The target is the ATP-dependent Clp protease adapter protein ClpS.

Target sequence: MTTPAEVESTQAEPEEAATEERPWVTIVWNDPVNLMSYVTYVLQKIFGYSKEHATKLMLDVHNKGRAVVSSGSKEKVEGDVAKLHAAGLWATMQHDS

Starting minibinder sequence: SELDRAQEEAFARFLVLKRILRRLRGKDYRELRRALHRIDAEFEEAEETAESVEDLIRRIRELNARMDEVRARMEAALAAQEAQ

This is the structural model for those sequences.
Amino acid sequence: MTTPAEVESTQAEPEEAATEERPWVTIVWNDPVNLMSYVTYVLQKIFGYSKEHATKLMLDVHNKGRAVVSSGSKEKVEGDVAKLHAAGLWATMQHDS
Amino acid sequence: SELDRAQEEAFARFLVLKRILRRLRGKDYRELRRALHRIDAEFEEAEETAESVEDLIRRIRELNARMDEVRARMEAALAAQEAQ
């Protein structure tokens, strides 16, 4: 079930909202058919992470079932999720408040 | 670059295999998922132990050939499953 979220961003005063530049996170979920090497590759390619950092995130996906792979504004995280979906990974976004 | 192309070809094969594997059930699913996981381990080892970019490309191409063999096994298993 994929419905575009009509997320009502909480509208605080602009100055206070600016200090919460990290209200959204991108989550990659474990998929039992994924190759671990592919997940690592995708995280490096999409986010520019080092091999070591992408590997740590991939191991979190594999061992813990999911990992937060990026964070930022709603628009940034929407773009990140779209890139992950295009790469065939199971990804969602979540407001981190 | 030639390495980028080799990796892209490998992952394109993986995505096809992933799609077929999701339609398999039971013993066939478990066995063919294990075959994919063995290939994954060999990709990791190739990245860790290759002596040169050329060696890595060669190893990736060998793994692509193995993924083609696994695809044939998956397609055969799916056809047998659908004939039931």
């Amino acid at each position: 079930m994929t419905t575009p979220a009509e997320v009502e961003s909480t509208q605080a005063e602009p100055e206070e909202a600016a200090t919460e530049e990290r209200p959204w996170v991108t989550i990659v979920w474990n998929d039992p058919v994924n190759l671990m090497s592919y997940v690592t590759y995708v995280l490096q390619k999409i986010f520019g992470y080092s091999k070591e950092h992408a590997t740590k995130l991939m191991l979190d996906v594999h061992n813990k079932g999911r990992a937060v792979v990026s964070s930022g504004s709603k628009e940034k995280v929407e773009g990140d999720v779209a890139k992950l979906h295009a790469a065939g990974l199971w990804a969602t976004m979540q407001h981190d408040s | 670059s030639e390495l980028d192309r080799a990796q892209e070809e490998a992952f394109a094969r993986f995505l096809v295999l992933k799609r077929i594997l999701r339609r398999l059930r039971g013993k066939d699913y478990r066995e063919l998922r294990r075959a994919l996981h063995r290939i994954d381990a060999e990709f990791e080892e190739a990245e860790e132990t290759a002596e040169s970019v050329e060696d890595l490309i060669r190893r990736i191409r060998e793994l692509n050939a193995r993924m083609d063999e696994v695809r044939a096994r998956m397609e055969a298993a799916l056809a047998a499953q659908e004939a039931q």

All structures and effects described here are computed predictions, and none rests on a binding measurement.

## Candidate 1: F14S+E47W

The starting design serves as the current lead. Its Phe14, on the first helix, lies against target Val33, Asn34, Leu35 and Tyr38, while its Glu47, on the second, only grazes target Lys51. Predicted affinity after F14S+E47W stands below that of the lead. The variant has no reliable bound structure, so its contacts are unknown. Serine plausibly leaves a largely nonpolar patch uncovered, although the tryptophan may also contribute.

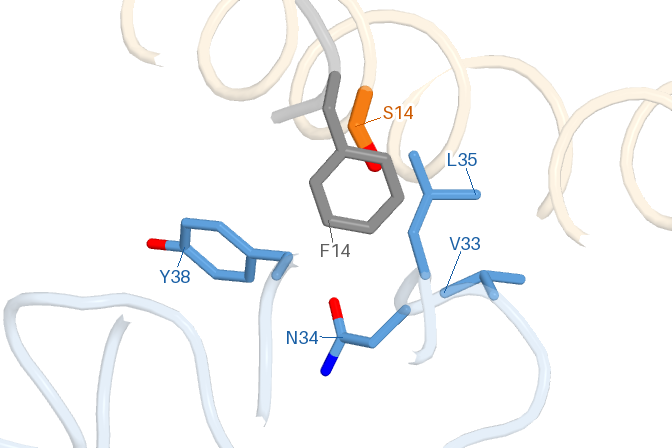
F14S is shown with the old side chain in gray, the new one in orange, and target Val33, Asn34, Leu35 and Tyr38 in blue. In every panel, a dashed line is a polar contact in that particular model; a bond that most other predictions lack is treated as absent in the text.

## Candidate 2: F14R+L21D

Charged residues replace binder Phe14 and Leu21, both of which touch target Val33. Edited by F14R+L21D, the binder is expected to bind less strongly than the current lead. Its placement on ClpS is uncertain, but burying either charge against a valine would probably cost hydration with little in return.

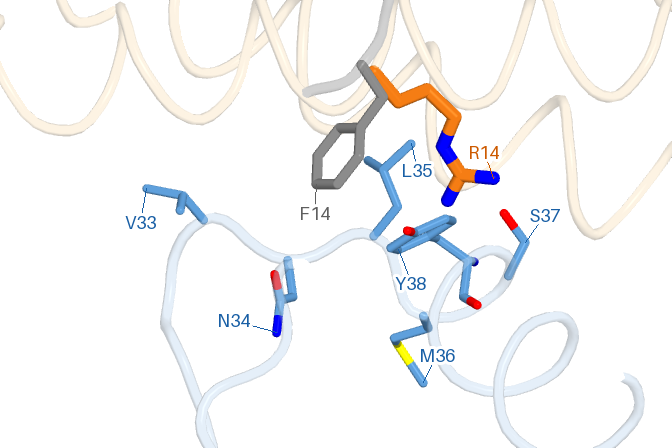
F14R is overlaid on the earlier design's pose, beside target residues Val33 through Tyr38.

## Candidate 3: K18W+E47A

Binder Lys18 forms a salt bridge with target Asp31, rests on Val33, and hydrogen-bonds to Asn34 and the Gly88 backbone. Binder Glu47 just reaches target Lys51. Relative to the current lead, K18W+E47A makes a poorer predicted binder. No dependable contacts emerge, though a rigid indole may be too bulky for this partly polar site between target loops.

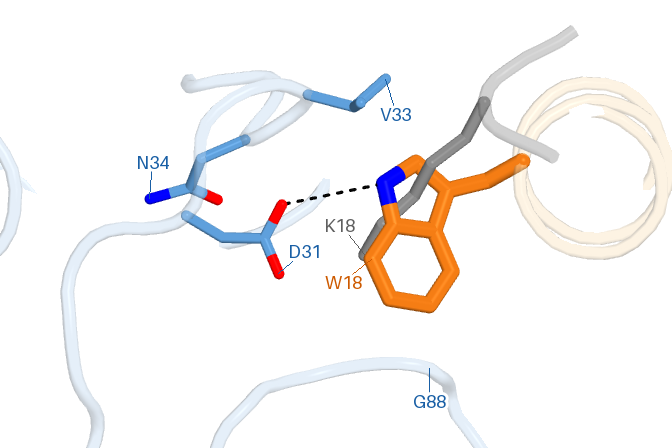
K18W is shown with target Asp31, Val33, Asn34 and Gly88.

## Candidate 4: L15I+E47S

Binder Leu15 leans on target Tyr38, and its mutation is paired with another at binder Glu47, near target Lys51. With L15I+E47S introduced, computed affinity falls below that of the current lead. The binding geometry is unresolved. Isoleucine branches closer to the backbone than leucine and may fit the tyrosine less well, but the loss of an acid near the target lysine could also matter.

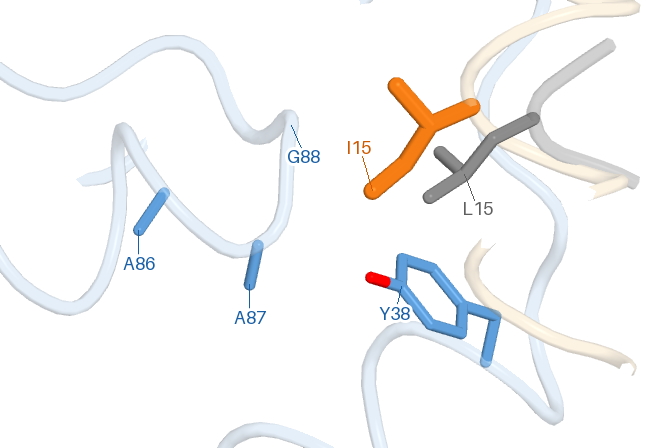
L15I appears beside target Tyr38, Ala86, Ala87 and Gly88.

## Candidate 5: L15M+E47Y

The same binder positions, facing target Tyr38 and Lys51, now receive a flexible methionine and an aromatic tyrosine. As for L15M+E47Y, the prediction is looser binding than the current lead's. The model cannot place this variant securely. Because both positions again change together, a preference for leucine's shape cannot be separated from one for glutamate's charge.

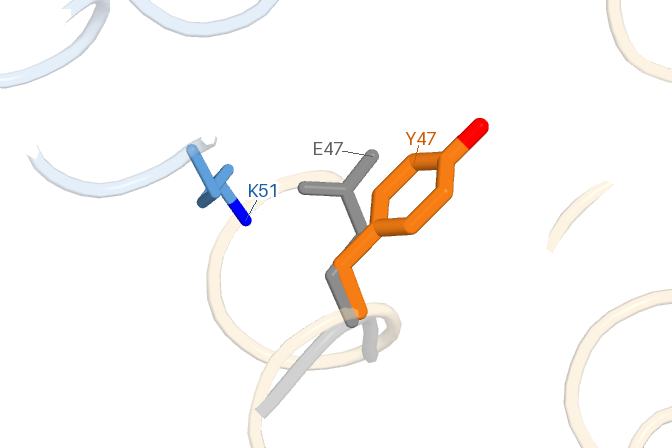
E47Y is laid onto the earlier design's pose next to target Lys51.

## Candidate 6: F11S+D40A

Binder Phe11 sits against Tyr38 and Tyr41 on a target helix. Binder Asp40 touches target Leu35 and Met36 and hydrogen-bonds to Ser37 and the Met36 backbone. Carrying F11S+D40A, the modelled complex appears less stable than that of the current lead. Its arrangement is uncertain, but alanine cannot accept the aspartate's hydrogen bonds, and polar serine may suit the tyrosine rings poorly.

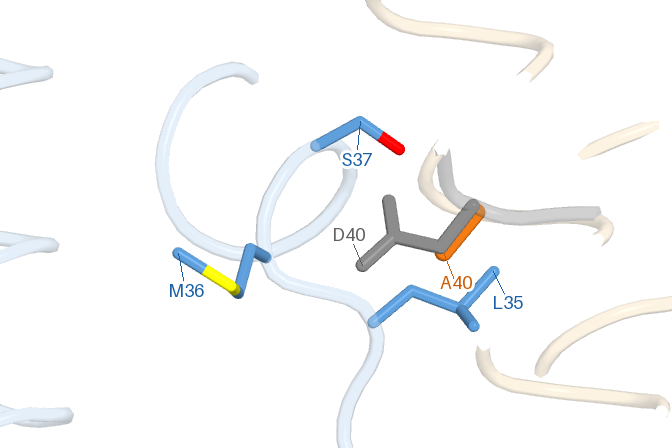
D40A is superimposed on the earlier design's pose with target Leu35, Met36 and Ser37.

## Candidate 7: F11V+D40G

Valine replaces binder Phe11 at the target tyrosines, and glycine replaces binder Asp40 at target Leu35, Met36 and Ser37. Predicted affinity after F11V+D40G is lower than the current lead's. No trustworthy interface is available to inspect. The loss of the carboxylate is again a possible cause, and both new residues are also relatively poor helix formers.

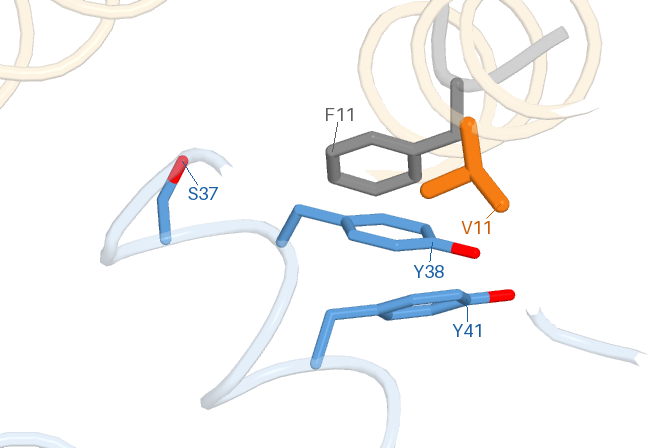
F11V is shown with target Ser37, Tyr38 and Tyr41.

## Candidate 8: F11E+F14M

Binder Phe11 and Phe14 share target Tyr38, with the former also reaching Tyr41 and the latter the loop from Val33 to Leu35. If edited by F11E+F14M, the binder is predicted to hold ClpS less strongly than the current lead does. The new contacts cannot be assigned. Methionine preserves nonpolar character, so the charge introduced beside the tyrosines seems the likelier liability.

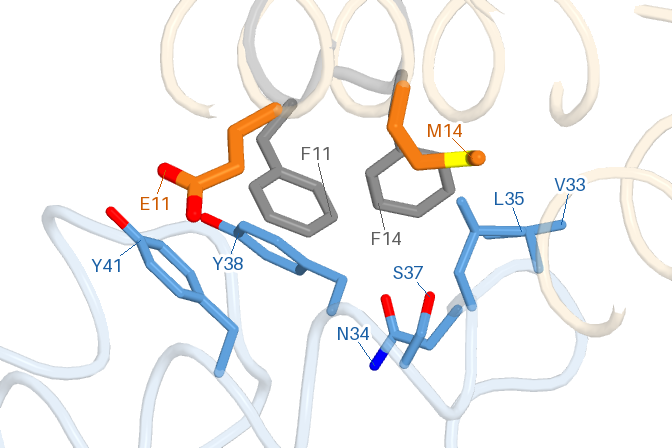
F11E+F14M is overlaid on the earlier design's pose, near target Val33, Leu35, Tyr38 and Tyr41.

## Candidate 9: E8F+L15Y

Aromatic rings replace binder Glu8, which forms a salt bridge with target Lys45, and binder Leu15, which meets target Tyr38. Compared with the current lead, E8F+L15Y gives a poorer binder in the prediction. No bound orientation is well supported. Phenylalanine cannot keep the charge pair, and the new tyrosine may crowd the space that leucine fills.

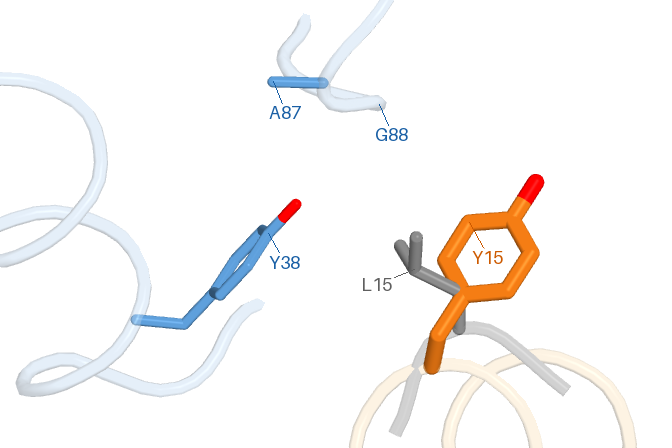
L15Y appears with target Tyr38, Ala87 and Gly88.

## Candidate 10: F14D+E47F

An acid replaces binder Phe14, which covers target Val33 to Leu35 and Tyr38, and a ring replaces binder Glu47 near target Lys51. With F14D+E47F introduced, predicted affinity drops relative to the current lead. The complex is poorly defined, but the result agrees with the serine and arginine variants in suggesting that binder position 14 needs a nonpolar side chain.

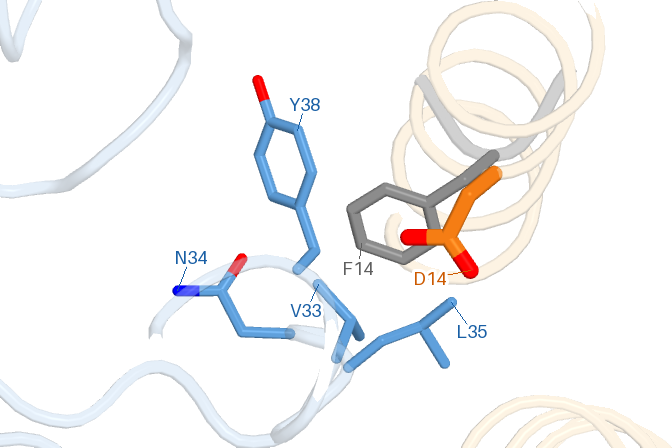
F14D is placed on the earlier design's pose among target Val33, Asn34, Leu35 and Tyr38.

## Candidate 11: E8D+L36F

This pair shortens binder Glu8, the partner of target Lys45, and enlarges binder Leu36, which brushes target Leu35. For E8D+L36F, modelled binding is looser than that of the current lead. Without a credible bound structure the cause remains open: aspartate may fall short of the lysine, or phenylalanine may be too large for its site.

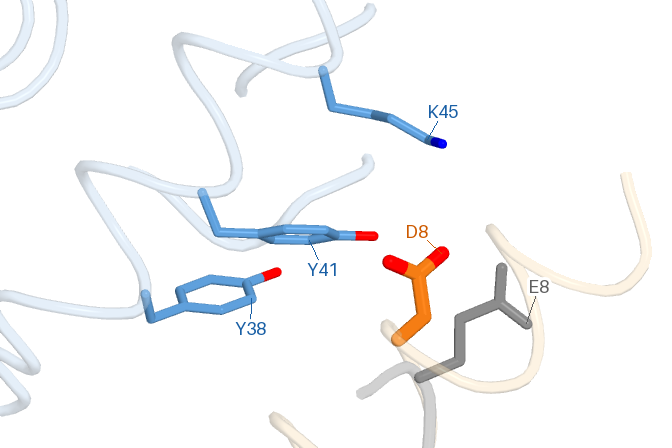
E8D is shown with target Tyr38, Tyr41 and Lys45.

## Candidate 12: F11W+F14M

Tryptophan replaces binder Phe11 at target Tyr38 and Tyr41, and methionine replaces binder Phe14 at target Val33 to Leu35 and Tyr38. Carrying F11W+F14M, the predicted complex appears more stable than that of the current lead, and both mutations are carried forward.

Binder Trp11 retains both tyrosines, while Met14 keeps to target Leu35 and Tyr38. Binder Lys18 loses its salt bridge to target Asp31. Candidate 8 differs only at position 11, so tryptophan is favored over glutamate there, probably because a broad, uncharged ring suits the tyrosines. Whether methionine helps or is merely tolerated is not established.

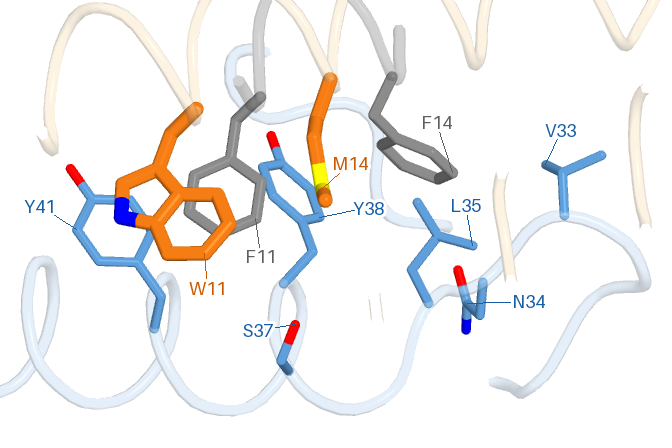
F11W+F14M appears with target Val33, Asn34, Leu35, Ser37, Tyr38 and Tyr41.

## Candidate 13: W11K+R22Y

In the current lead, Trp11 lies on the target tyrosines, while Arg22 forms a salt bridge with target Asp31, touches Val33 and hydrogen-bonds to the Gly88 backbone. Computed affinity after W11K+R22Y stands far below the lead's. The variant cannot be positioned reliably. It removes the binder's remaining charge partner for Asp31 and puts a charge beside the tyrosines, either of which could be costly.

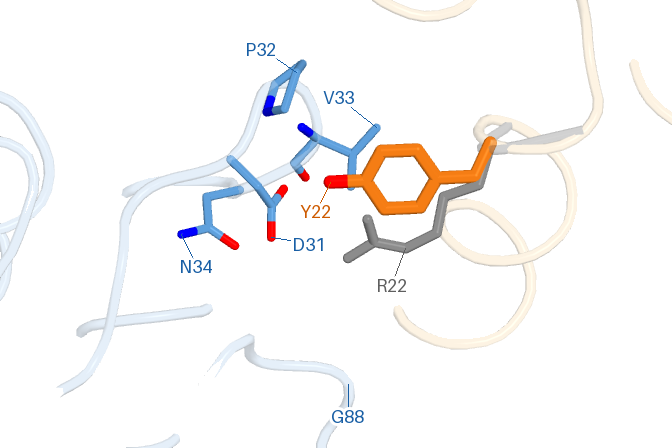
R22Y is overlaid on the earlier design's pose with target Asp31, Pro32, Val33, Asn34 and Gly88.

## Candidate 14: W11I+D40A

Binder Trp11 contacts target Tyr38 and Tyr41. Binder Asp40 now lies against target Leu35 and Ser37, hydrogen-bonding to the Ser37 side chain and the backbone of Met36 and Ser37. Edited by W11I+D40A, the binder is expected to bind far less strongly than the current lead. Its contacts are undetermined. Aspartate is well suited to the exposed backbone amides at the start of a target helix, but each candidate that removes it also alters position 11, so its share of the loss is uncertain.

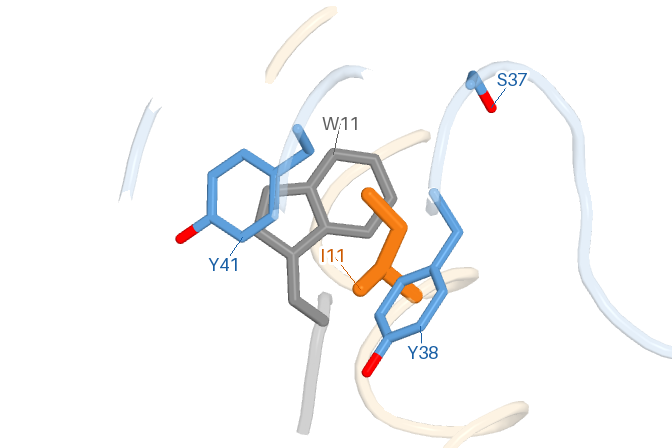
W11I is shown beside target Ser37, Tyr38 and Tyr41.

## Candidate 15: K18Q+F43Y

In the current lead, Lys18 hydrogen-bonds to target Asn34 and touches Tyr38, while the binder's Phe43 makes only glancing contact with target Ser37. Relative to that lead, K18Q+F43Y makes a far better predicted binder, and both mutations are kept.

Binder Gln18 fits against target Val33, Asn34, Leu35 and Tyr38, hydrogen-bonding to Asn34 and the Leu35 backbone. Elsewhere, binder Arg19 gains a hydrogen bond to the backbone of target Ala86, and binder Arg33 meets target Pro32. Binder Tyr43 remains marginal, which points to glutamine as the likelier contributor. A neutral amide may settle against this loop more easily than a charged amine.

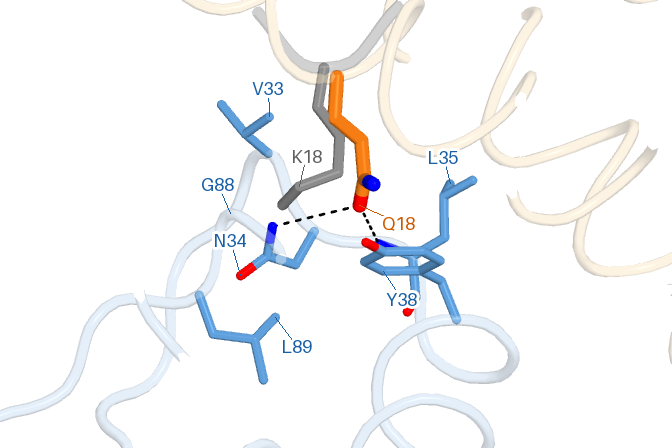
K18Q appears among target Val33, Asn34, Leu35, Tyr38, Gly88 and Leu89.

## Candidate 16: D4E+Q18K

Binder Asp4 has no persistent contact with ClpS, whereas binder Gln18 engages target Val33 to Leu35 and Tyr38. With D4E+Q18K introduced, predicted affinity falls far below that of the current lead.

Binder Glu4 likewise stays out of the interface. Lys18 touches target Val33, Leu35 and Tyr38 and keeps the hydrogen bond to Asn34, but lacks the one to the Leu35 backbone. A new contact between binder Glu44 and target Ser37 does not compensate. Since binder Tyr43 is still present, the result strengthens the inference that position 18 accounts for the preceding gain.

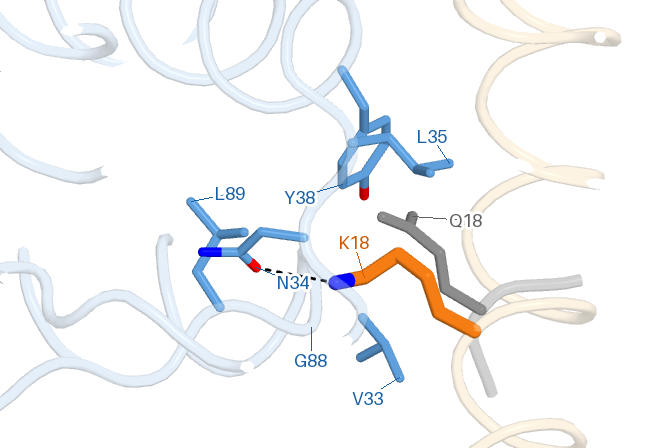
Q18K is shown with target Val33, Asn34, Leu35, Tyr38, Gly88 and Leu89.

## Candidate 17: E8I+Y29L

In the current lead, Glu8 no longer holds a steady target contact, and Tyr29 only skims target Pro32 and Val33. In the case of E8I+Y29L, the prediction is looser binding.

Neither new residue engages ClpS consistently. However, binder Gln18 loses its hydrogen bond to target Asn34 and its contact with Leu35, and binder His37 loses its hydrogen bond to the backbone of target Pro32. Binder Glu44 gains contact with target Ser37. The peripheral mutations may shift how the helices sit, although their own contacts do little to explain this.

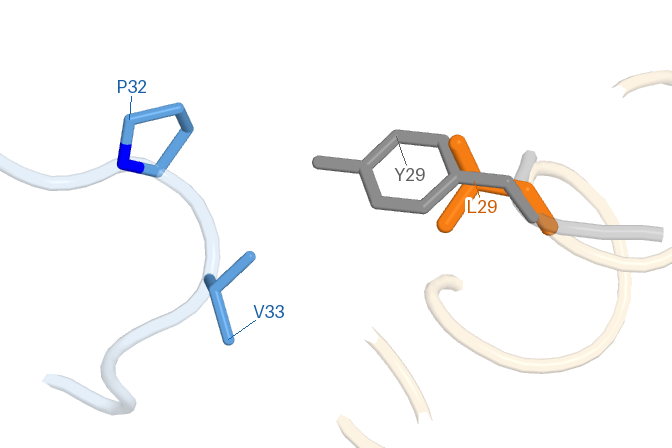
Y29L appears next to target Pro32 and Val33.

## Candidate 18: W11A+Q18M

Alanine replaces binder Trp11 at the target tyrosines, and methionine replaces binder Gln18, the hydrogen-bond partner of target Asn34 and Leu35. Carrying W11A+Q18M, the modelled complex appears about as stable as that of the current lead, which stays in place.

Binder Ala11 still touches both tyrosines, and Met18 covers the same target residues as glutamine without its hydrogen bonds. At target Pro32, the packing of binder Arg33 and the hydrogen bond from binder His37 are lost. A large ring at position 11 is thus dispensable in this setting. Either both mutations are mild, or methionine's nonpolar packing offsets the loss of tryptophan.

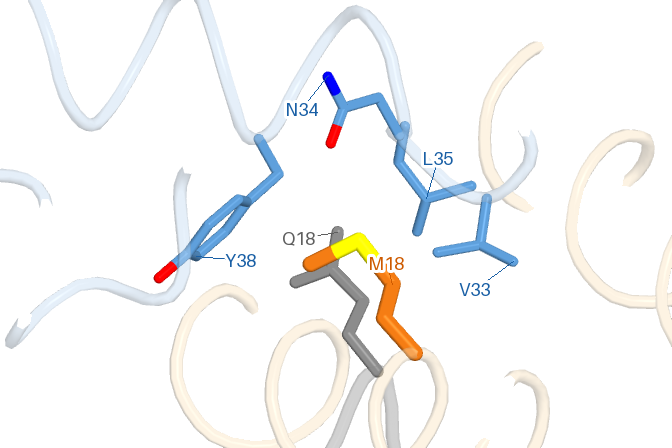
Q18M is shown among target Val33, Asn34, Leu35 and Tyr38.

## Candidate 19: R22S+H37V

Binder Arg22 pairs with target Asp31 and touches Val33, while binder His37 hydrogen-bonds to the backbone of target Pro32 and rests on Leu35. Predicted affinity after R22S+H37V stands far below that of the current lead.

Binder Ser22 keeps only the Val33 contact, and Val37 scarcely reaches Leu35. Binder Gln18 also loses its packing against target Leu35, and binder Asp40 its hydrogen bond to the backbone of target Met36. Removing polar anchors from both helices probably loosens the hold on the whole loop, though the two effects cannot be separated.

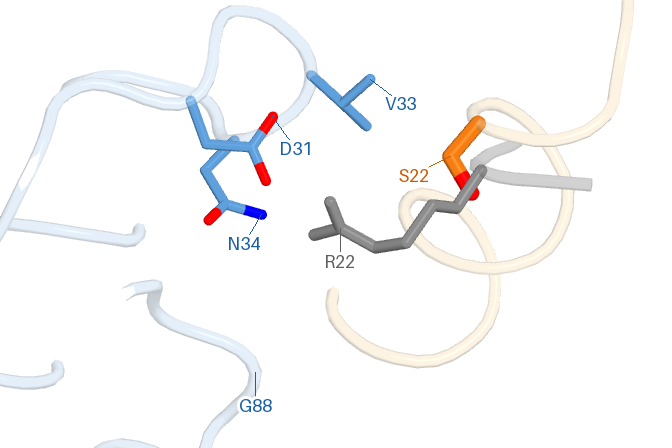
R22S appears with target Asp31, Val33, Asn34 and Gly88.

## The final design and the preferences of ClpS

The best design overall is candidate 15, which carries F11W+F14M+K18Q+F43Y and is predicted to bind far better than the starting design.

Final sequence: SELDRAQEEAWARMLVLQRILRRLRGKDYRELRRALHRIDAEYEEAEETAESVEDLIRRIRELNARMDEVRARMEAALAAQEAQ

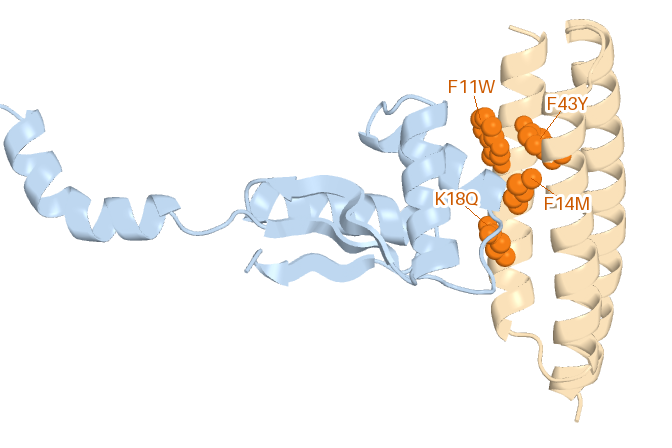
The whole final complex is shown with the target in pale blue, the binder in pale orange and the side chains that differ from the start as orange spheres.

The predictions favor a binder that covers target Val33, Leu35, Tyr38 and Tyr41 with uncharged side chains. The clearest preference is at binder position 18, where glutamine combines close packing with hydrogen bonds to the target loop, and methionine also serves when paired with Ala11. Around it, binder Trp11, Met14, Leu15, Leu21 and Leu36 supply the nonpolar surface.

Polar anchors border this patch. Binder Arg22 and Glu47 pair with target Asp31 and Lys51, respectively. Binder Arg33 and His37 hydrogen-bond to the backbone of target Pro32, and binder Arg19 to that of target Ala86, while binder Asp40 meets the start of the target helix at Met36 and Ser37.

Because the mutations come in pairs, most individual preferences remain inferences. Within that limit, the predictions disfavor charged or small polar residues at binder positions 11 and 14, lysine or tryptophan at 18, replacement of Leu15, and removal of the polar groups at 22, 37, 40 and 47.